# Design review: a nanobody against mouse glutathione S-transferase omega-1

The target is the GST C-terminal domain of glutathione S-transferase omega-1 from Mus musculus.

Target sequence: DPYKKARQKMTLESFSKVPPLIASFVRSKRKEDSPNLREALENEFKKLEEGMDNYKSFLGGDSPSMVDYLTWPWFQRLEALELKECLAHTPKLKLWMAAMQQDPVASSHKIDAKTYREYLNL

Starting nanobody, numbered sequentially rather than by an antibody scheme: QVQLVESGGGLVRPGGSLRLSCAASGSTSSILVMGWYRQAPGKQRELVARIFDDGGTGYADSVKGRFTISRDNAKNAVYLQMNSLKPEDTAVYYCNAYTYGRNTPAYWGQGTQVTVSS

This is the structural model for those sequences.
């Protein structure tokens, strides 16, 4: 379905700055750049939040899609990286995370980097 | 811990109105979103409406334009105004809240019956 694929691509484009920001946070010497990186990440989460539906539980709508499964591993890492406070003002993302944690596919499998690149045609 | 108590259910004729109330107590400052689910006999529980702490609302398609969710933060209460009721709205209605915390825990009320019948 080309309309569904286009919508999924637009969602991934809205997400696109999140992985580089997390990678930059991991590469920094922890705290020197932390306030700026945390603020940038919080702003990207707010942008993603603005595009989310107030009713649907998943990025793919009523059920998880490839977009949900491709983005989820980055959100799983937030607690271990001490970045969960960046979600303080994004309640839809928090509800989305709660829904993904209960999803059997998300809780039992990881999507590896090769599968992710193939989905994005990278 | 959050406790949720629903009220306002009852029997009403088609085309009528009801207002459901849900009072929250306990650790209410941690609530992210409150809402209403319903479960008709033999069916799975479905989300009807929800309201976020920033005031954003979401509704099931089957109730849009007929139901309105609102929140009174001073009273830690959420309301569901149900207008133009139809027999298919007959269900047990449950108040629900998700809170800050590990894995965003969910809390549920005990339910209030709504019956729309001639």
């Amino acid at each position: 379905d080309p309309y569904k694929k286009a919508r999924q691509k637009m969602t991934l484009e809205s997400f696109s700055k999140v992985p580089p920001l997390i990678a930059s946070f991991v590469r920094s010497k922890r705290k020197e750049d932390s306030p700026n990186l945390r603020e940038a990440l919080e702003n990207e989460f707010k942008k993603l939040e603005e595009g989310m539906d107030n009713y649907k539980s998943f990025l793919g709508g009523d059920s998880p899609s490839m977009v949900d499964y491709l983005t989820w591993p980055w959100f799983q890492r937030l607690e271990a990286l001490e970045l969960k406070e960046c979600l303080a003002h994004t309640p839809k993302l928090k509800l989305w995370m709660a829904a993904m944690q209960q999803d059997p596919v998300a809780s039992s499998h990881k999507i590896d980097a090769k599968t992710y690149r193939e989905y994005l045609n990278l | 811990q959050v406790q949720l108590v629903e009220s306002g259910g009852g029997l009403v004729r088609p085309g009528g109105s009801l207002r459901l109330s849900c009072a929250a107590s306990g650790s209410t400052s941690s609530i992210l979103v409150m809402g209403w689910y319903r479960q008709a006999p033999g069916k799975q529980r479905e989300l009807v409406a929800r309201i976020f702490d920033d005031g954003g609302t979401g509704y099931a398609d089957s109730v849009k334009g007929r139901f309105t969710i609102s929140r009174d933060n001073a009273k830690n209460a959420v309301y569901l105004q149900m207008n133009s009721l139809k027999p298919e709205d007959t269900a047990v209605y449950y108040c629900n809240a998700y809170t800050y915390g590990r894995n965003t825990p969910a809390y549920w009320g005990q339910g209030t019956q709504v019956t729309v019948s001639s």

All structures and binding outcomes here are computed predictions, not measurements.

## 1. Binder positions 58 and 104

The starting design, which is the current lead, receives aspartate in place of Gly58 and valine in place of Thr104. Gly58 in CDR2 grazes target Asn54 and Tyr55, while Thr104 in CDR3 rests on target Ala98.

Predicted binding deteriorates sharply, and both substitutions are dropped. The mutant has no reliable pose, perhaps because aspartate crowds a close approach to the target loop.

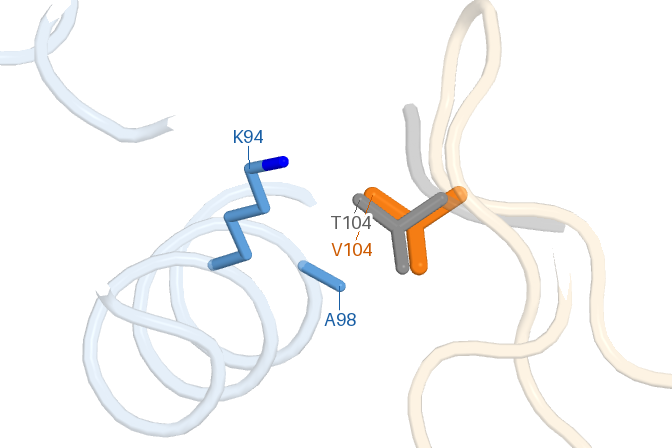
Valine in place of Thr104, overlaid on the lead's pose near target Lys94 and Ala98, with the old side chain gray, the new one orange and target residues blue. Only one of the repeated predictions is pictured each time, with dashes for its possible hydrogen bonds; the text goes by what most predictions agree on, which may be fewer bonds.

## 2. Binder positions 33 and 52

This mutant has alanine in place of Val33 and leucine in place of Phe52. Val33 in CDR1 contacts target Leu95, and Phe52 in CDR2 lies against target Asn54, Pro91, Lys92 and Leu95.

The prediction classes it as strongly affinity-reducing, so the lead stands. No dependable complex emerges. Shrinking both side chains probably weakens the hydrophobic packing around target Leu95.

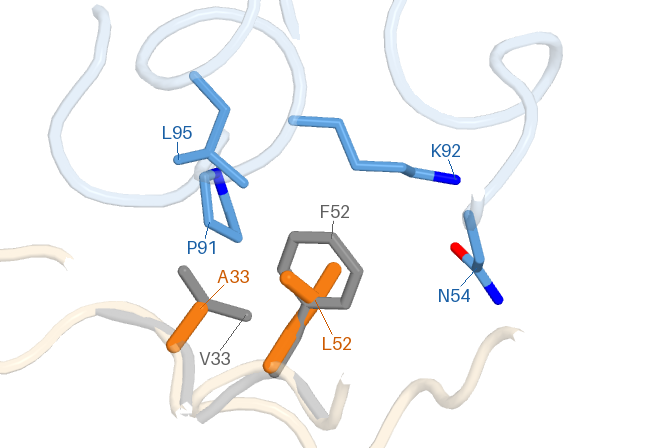
Leucine in place of Phe52 and alanine in place of Val33, overlaid near target Asn54, Pro91, Lys92 and Leu95.

## 3. Binder positions 50 and 100

The binder takes threonine in place of Arg50 and glycine in place of Tyr100. Arg50 in CDR2 brushes target Asn54, Tyr55 and Leu95; Tyr100 in CDR3 leans on target Lys94.

The change badly hurts predicted binding and is discarded. The pose is uncertain, but glycine removes a packing ring and may also loosen CDR3.

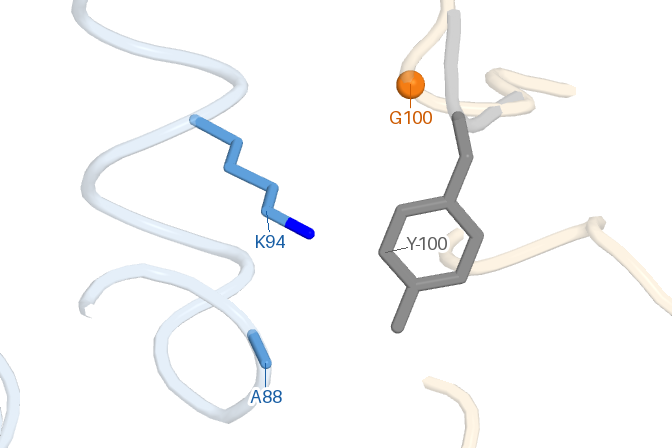
Glycine in place of Tyr100, overlaid near target Ala88 and Lys94.

## 4. Binder positions 98 and 100

CDR3 receives phenylalanine in place of both Tyr98 and Tyr100, which contact target Leu95 and Lys94, respectively.

With these substitutions, the binder is predicted to grip the target far better, and it becomes the current lead. Both rings keep their partners, and Phe100 also reaches target Lys84. Binder Leu32 gains target Leu95, while binder Asp54 meets target Pro91 but approaches the like-charged target Glu49. Rings without hydroxyls may sit more easily against leucine and the hydrocarbon stems of lysines, though neither substitution is tested alone.

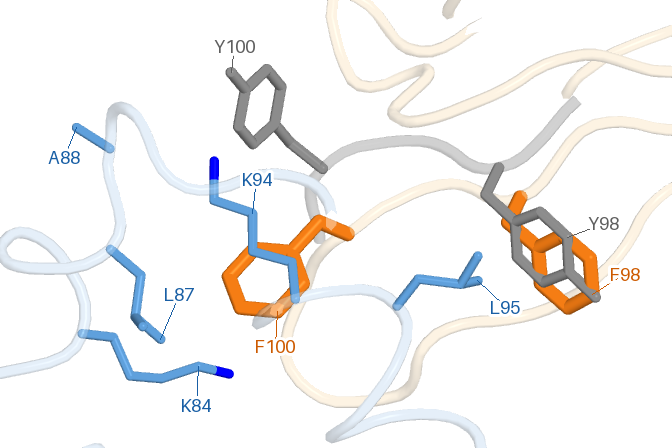
Phenylalanine in place of Tyr98 and Tyr100, with target Lys84, Leu87, Lys94 and Leu95.

## 5. Binder positions 56 and 102

Serine goes in place of both Gly56 and Arg102. Gly56 in CDR2 skims target Asn54, and Arg102 in CDR3, which initially formed a salt bridge with target Glu79, now only brushes that residue and target Lys84.

Modelled binding deteriorates steeply versus the current lead, which is retained. No trustworthy pose results, and such faint contacts do not explain the loss. Glycine may be supporting the shape of CDR2.

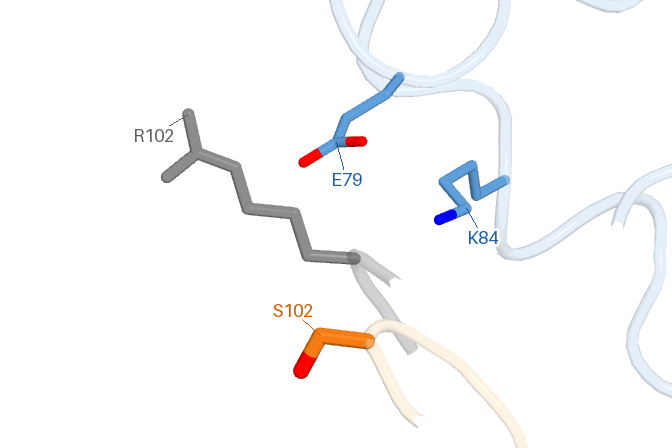
Serine in place of Arg102, overlaid near target Glu79 and Lys84.

## 6. Binder positions 52 and 102

This mutant carries valine in place of Phe52 and tyrosine in place of Arg102. Phe52 spans target Asn54, Pro91, Lys92 and Leu95, whereas Arg102 scarcely reaches target Glu79 and Lys84.

It is computed to be strongly affinity-reducing and is set aside. Its placement is unresolved; a short, branched valine plausibly cannot cover the surface that the ring does.

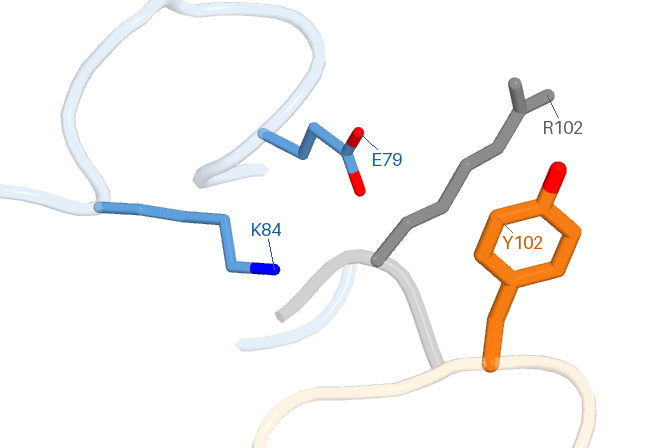
Tyrosine in place of Arg102, overlaid near target Glu79 and Lys84.

## 7. Binder positions 52 and 102

Here leucine goes in place of both Phe52, which covers the patch around target Pro91, and Arg102, which grazes target Glu79 and Lys84.

The change greatly hurts predicted binding and is not kept. The model again settles on no clear pose. Leucine preserves hydrophobicity at binder position 52, so a broad, flat ring may matter, although the arginine is lost too.

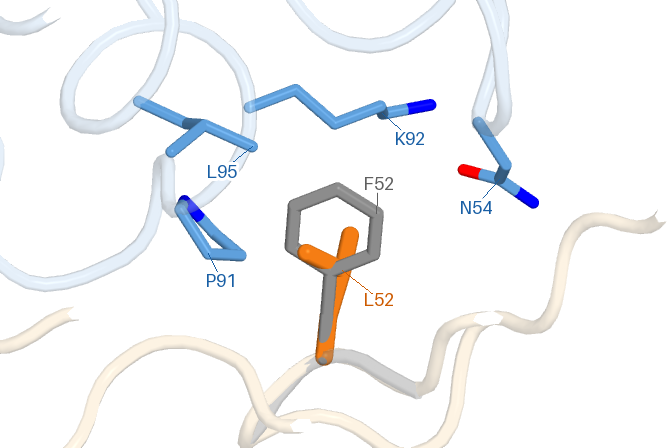
Leucine in place of Phe52, overlaid near target Asn54, Pro91, Lys92 and Leu95.

## 8. Binder positions 54 and 102

The binder takes asparagine in place of both Asp54 and Arg102. Asp54 in CDR2 touches target Pro91 close to the acidic target Glu49; Arg102 lightly meets target Glu79 and Lys84.

With this pair, the binder is expected to grip far worse, and the lead stays. No reliable complex is available to explain why. Removing a like charge ought to help, so the cost may lie in losing arginine or altering a loop's shape.

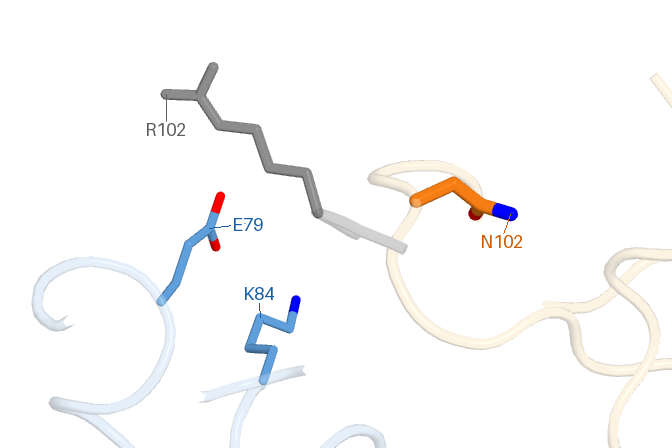
Asparagine in place of Arg102, overlaid near target Glu79 and Lys84.

## 9. Binder positions 33 and 50

The substitutions are phenylalanine in place of Val33 and histidine in place of Arg50. In the current lead, Val33 contacts target Leu95 and Arg50 hydrogen-bonds to the backbone of target Tyr55.

Predicted binding deteriorates severely, so neither is carried forward. The pose is undetermined. Histidine may be too short to make the hydrogen bond, and phenylalanine too bulky for valine's space.

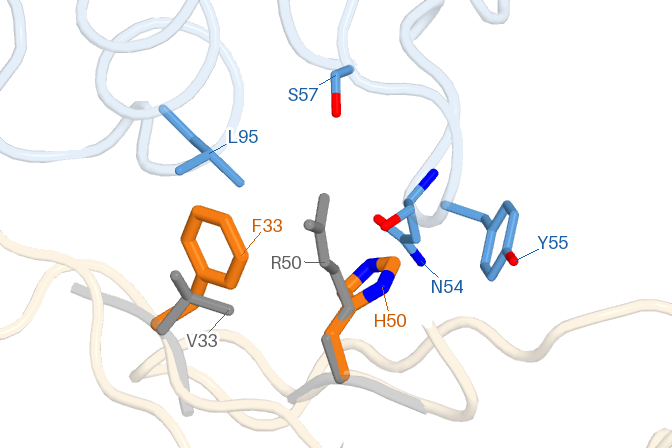
Histidine in place of Arg50 and phenylalanine in place of Val33, overlaid near target Asn54, Tyr55 and Leu95.

## 10. Binder positions 50 and 100

This mutant combines histidine in place of Arg50 with tyrosine in place of Phe100. Arg50 bonds to the backbone of target Tyr55, and Phe100 lies against target Lys84 and Lys94.

Its predicted classification is strongly affinity-reducing, leaving the lead unchanged. It cannot be placed with confidence. Since the starting design docks with Tyr100, histidine seems the likelier cause, but the restored hydroxyl may contribute.

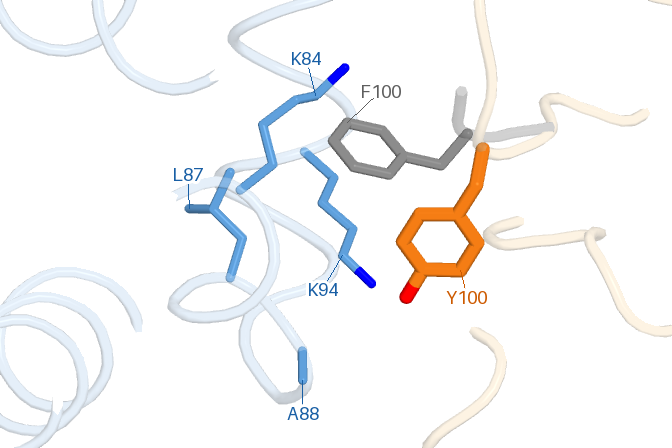
Tyrosine in place of Phe100, overlaid near target Lys84, Leu87 and Lys94.

## 11. Binder positions 32 and 50

The binder receives phenylalanine in place of Leu32 and lysine in place of Arg50. Leu32 in CDR1 sits on target Pro91, Lys94 and Leu95, while Arg50 bonds to the backbone of target Tyr55.

The change hurts modelled binding and is dropped. The nanobody adopts a different pose, with Phe32 against target Ala23, Val26 and Arg27, and Lys50 hydrogen-bonded to the backbone of target Tyr119. This move suggests a weakened fit at the original site, perhaps because lysine lacks arginine's flat, branched tip.

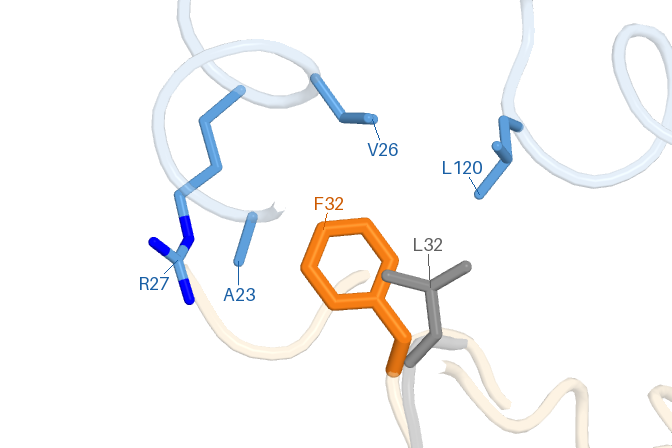
Phenylalanine in place of Leu32, with the old binder laid onto the new pose near target Ala23, Val26, Arg27 and Leu120.

## 12. Binder positions 58 and 100

This mutant has serine in place of Gly58 and tyrosine in place of Phe100. Gly58 skims target Asn54 and Tyr55; Phe100 contacts target Lys84 and Lys94.

With both, the binder is predicted to grip much worse, and the lead is kept. No convincing pose appears. Even serine may be too large at position 58, or the tyrosine hydroxyl may be costly to bury.

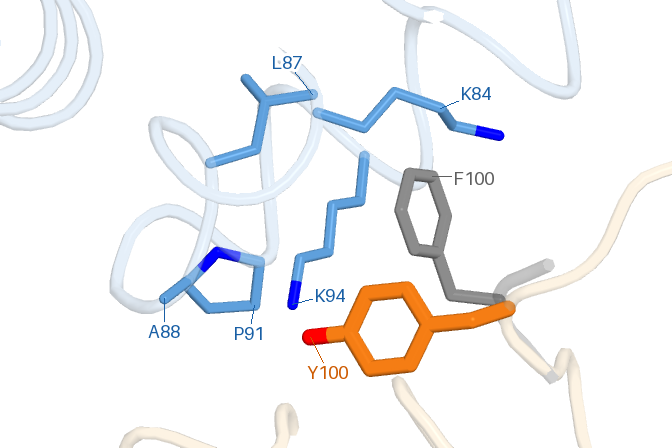
Tyrosine in place of Phe100, overlaid near target Lys84, Leu87, Pro91 and Lys94.

## 13. Binder positions 32 and 54

The binder takes tyrosine in place of Leu32 and serine in place of Asp54. Leu32 contacts target Pro91, Lys94 and Leu95, and Asp54 touches target Pro91 near target Glu49.

Predicted binding improves greatly, making this mutant the current lead. Tyr32 keeps leucine's partners and adds a hydrogen bond to the backbone of target Lys94. Ser54 holds target Pro91 without the like-charge pairing.

Elsewhere, binder Arg50 settles against target Leu95 as binder Val33 eases away from it. Binder Phe98 gains target Ala98, and binder Phe100 gains target Leu87. The new bond and the relief of repulsion could both help, and their shares cannot be separated.

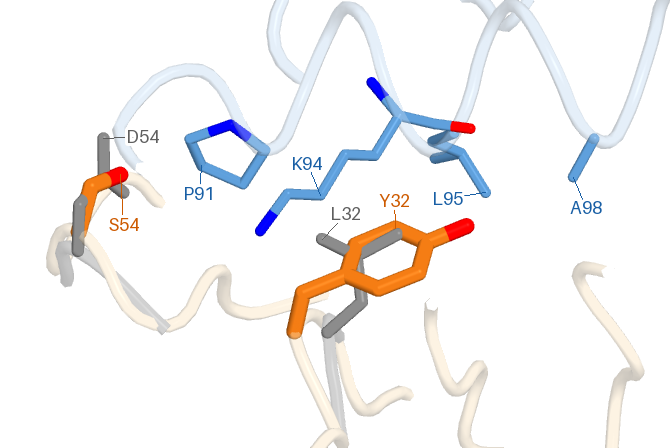
Tyrosine in place of Leu32 and serine in place of Asp54, with target Pro91, Lys94, Leu95 and Ala98.

## 14. Binder positions 32 and 52

The substitutions are phenylalanine in place of Tyr32 and glycine in place of Phe52. Both existing rings contact target Pro91 and Leu95, and Tyr32 also bonds to the backbone of target Lys94.

The mutant is modelled as strongly affinity-reducing and is discarded. Its pose is unreliable, plausibly because it gives up both a bonding hydroxyl and a central ring.

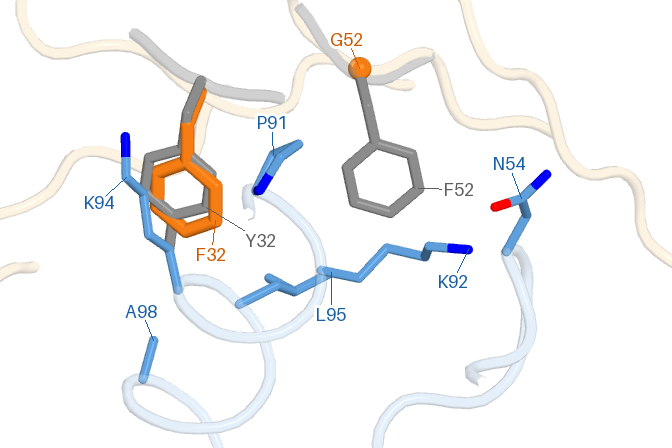
Phenylalanine in place of Tyr32 and glycine in place of Phe52, overlaid near target Asn54, Pro91, Lys94 and Leu95.

## 15. Binder positions 56 and 58

CDR2 receives serine in place of both Gly56 and Gly58. Each glycine grazes target Asn54, and Gly58 also brushes target Tyr55.

The change severely hurts computed binding, so the glycines stay. No credible complex is found. At least one glycine therefore appears important, probably for the backbone shape or close approach it allows.

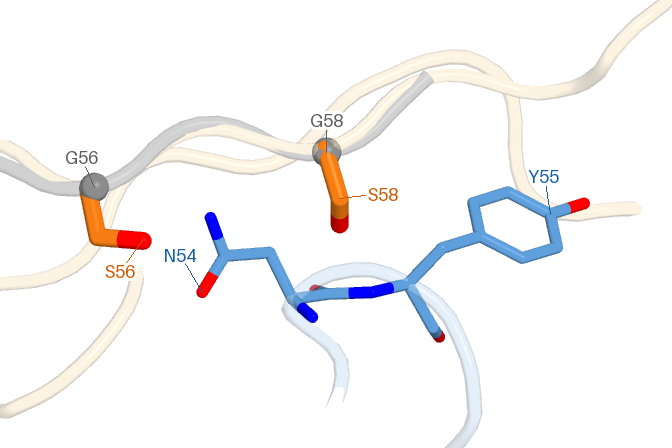
Serine in place of Gly56 and Gly58, overlaid near target Asn54 and Tyr55.

## 16. Binder positions 33 and 54

This mutant carries phenylalanine in place of Val33 and isoleucine in place of Ser54. Val33 now only skims target Leu95, while Ser54 rests on target Pro91.

With these larger residues, the binder is expected to grip far worse, and the lead stands. The pose is unresolved, but crowding at either position is plausible.

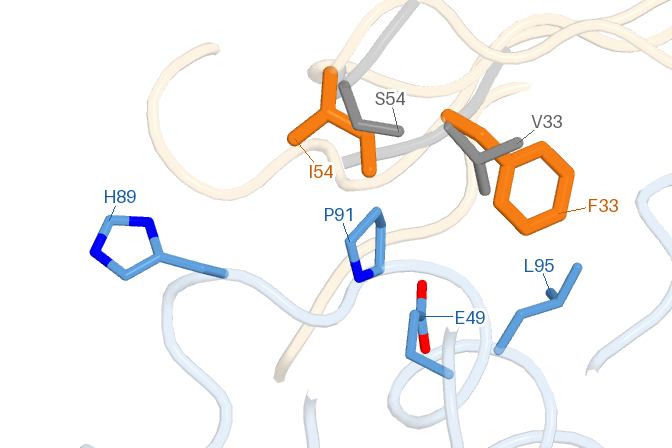
Isoleucine in place of Ser54 and phenylalanine in place of Val33, overlaid near target Glu49, His89, Pro91 and Leu95.

## 17. Binder positions 58 and 104

The binder takes leucine in place of Gly58 and histidine in place of Thr104. Gly58 lightly meets target Asn54 and Tyr55; Thr104 contacts target Ala98 and now hydrogen-bonds to target Gln101.

Predicted binding deteriorates sharply versus the current lead, and both are dropped. The new contacts are uncertain. Leucine may obstruct the target loop, and histidine may not reproduce threonine's compact polar fit.

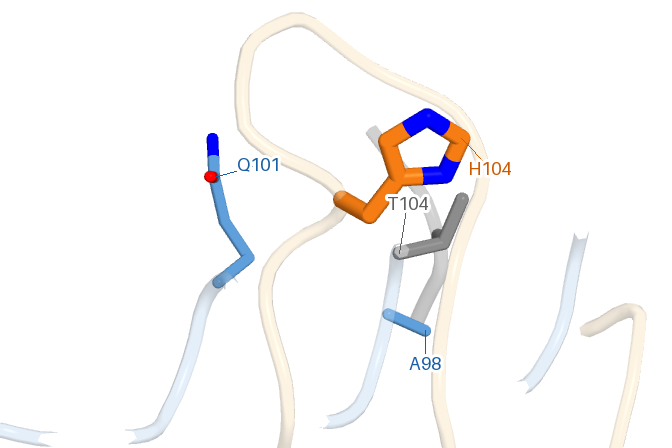
Histidine in place of Thr104, with target Ala98 and Gln101.

## 18. Binder positions 53 and 102

This mutant has glutamate in place of Asp53 and lysine in place of Arg102. Asp53 in CDR2 grazes target Pro91, and Arg102 now makes a backbone hydrogen bond with target Lys84.

The prediction classes it as roughly affinity-neutral, and the lead is retained. Glu53 lies against target Pro91 and forms a salt bridge with target Lys94, while Lys102 only brushes target Glu79 and Lys84. The gain and loss may cancel, or the salt bridge may add little in competition with water.

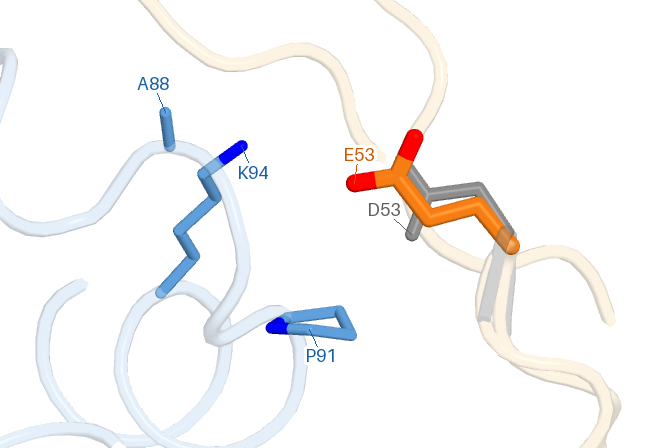
Glutamate in place of Asp53, with target Ala88, Pro91 and Lys94.

## 19. Binder positions 52 and 56

CDR2 receives arginine in place of Phe52 and serine in place of Gly56. Phe52 covers target Asn54, Pro91, Lys92 and Leu95, and Gly56 skims target Asn54.

The change badly hurts predicted binding and is not kept. No dependable pose emerges. A positive charge probably suits neither the nonpolar patch nor target Lys92, and losing glycine may add strain.

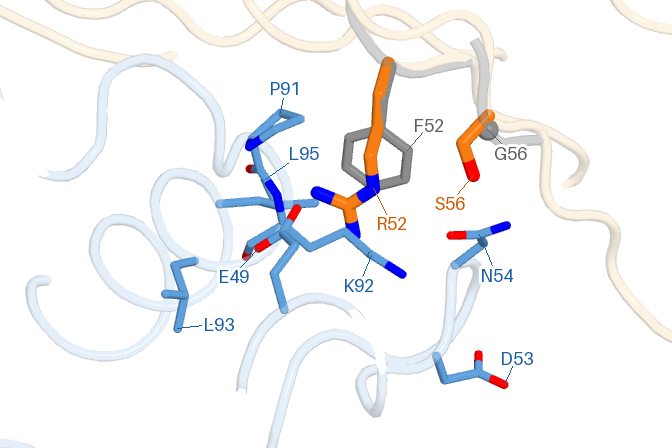
Arginine in place of Phe52 and serine in place of Gly56, overlaid near target Asn54, Pro91, Lys92 and Leu95.

## What the target wants from a binder

The best design is mutant 13, predicted to bind far better than the start, with a confidently modelled interface. It carries tyrosine in place of Leu32, serine in place of Asp54, and phenylalanine in place of both Tyr98 and Tyr100.

Final sequence: QVQLVESGGGLVRPGGSLRLSCAASGSTSSIYVMGWYRQAPGKQRELVARIFDSGGTGYADSVKGRFTISRDNAKNAVYLQMNSLKPEDTAVYYCNAFTFGRNTPAYWGQGTQVTVSS

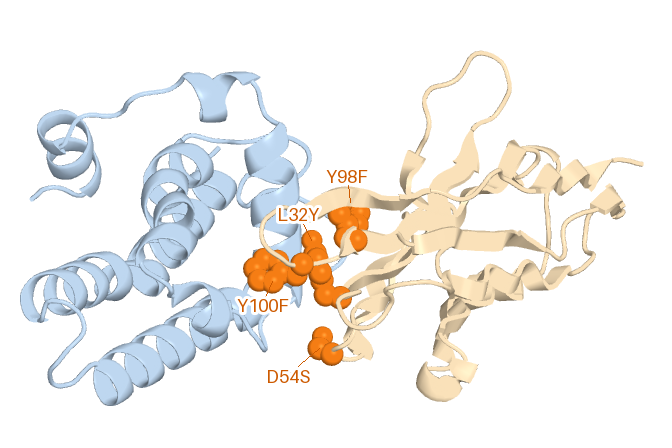
The whole final complex, with the target pale blue, the binder pale orange and side chains that differ from the start as orange spheres.

The predictions favor aromatic packing around the helical target surface formed by Pro91, Lys94 and Leu95. Binder Tyr32, Phe52, Phe98 and Phe100 supply it, with a hydroxyl at position 32, where the target backbone offers a partner, and plain rings at the others.

They also favor keeping the surrounding polar contacts. Binder Arg50 bonds to the backbone of target Tyr55, and binder Thr104 to target Gln101. Further backbone hydrogen bonds join binder Leu47, in the framework, to target Tyr55, binder Thr57 to target Asn54, and binder Gly101 and Arg102 to target Lys84. Small, neutral serine appears to suit binder position 54.

In the binder, the predictions argue against replacing Phe52 or Arg50, adding side chains at Gly56 or Gly58, resizing Val33, or removing the positive charge at position 102. Because every mutant pairs two substitutions, these preferences for individual positions remain inferences.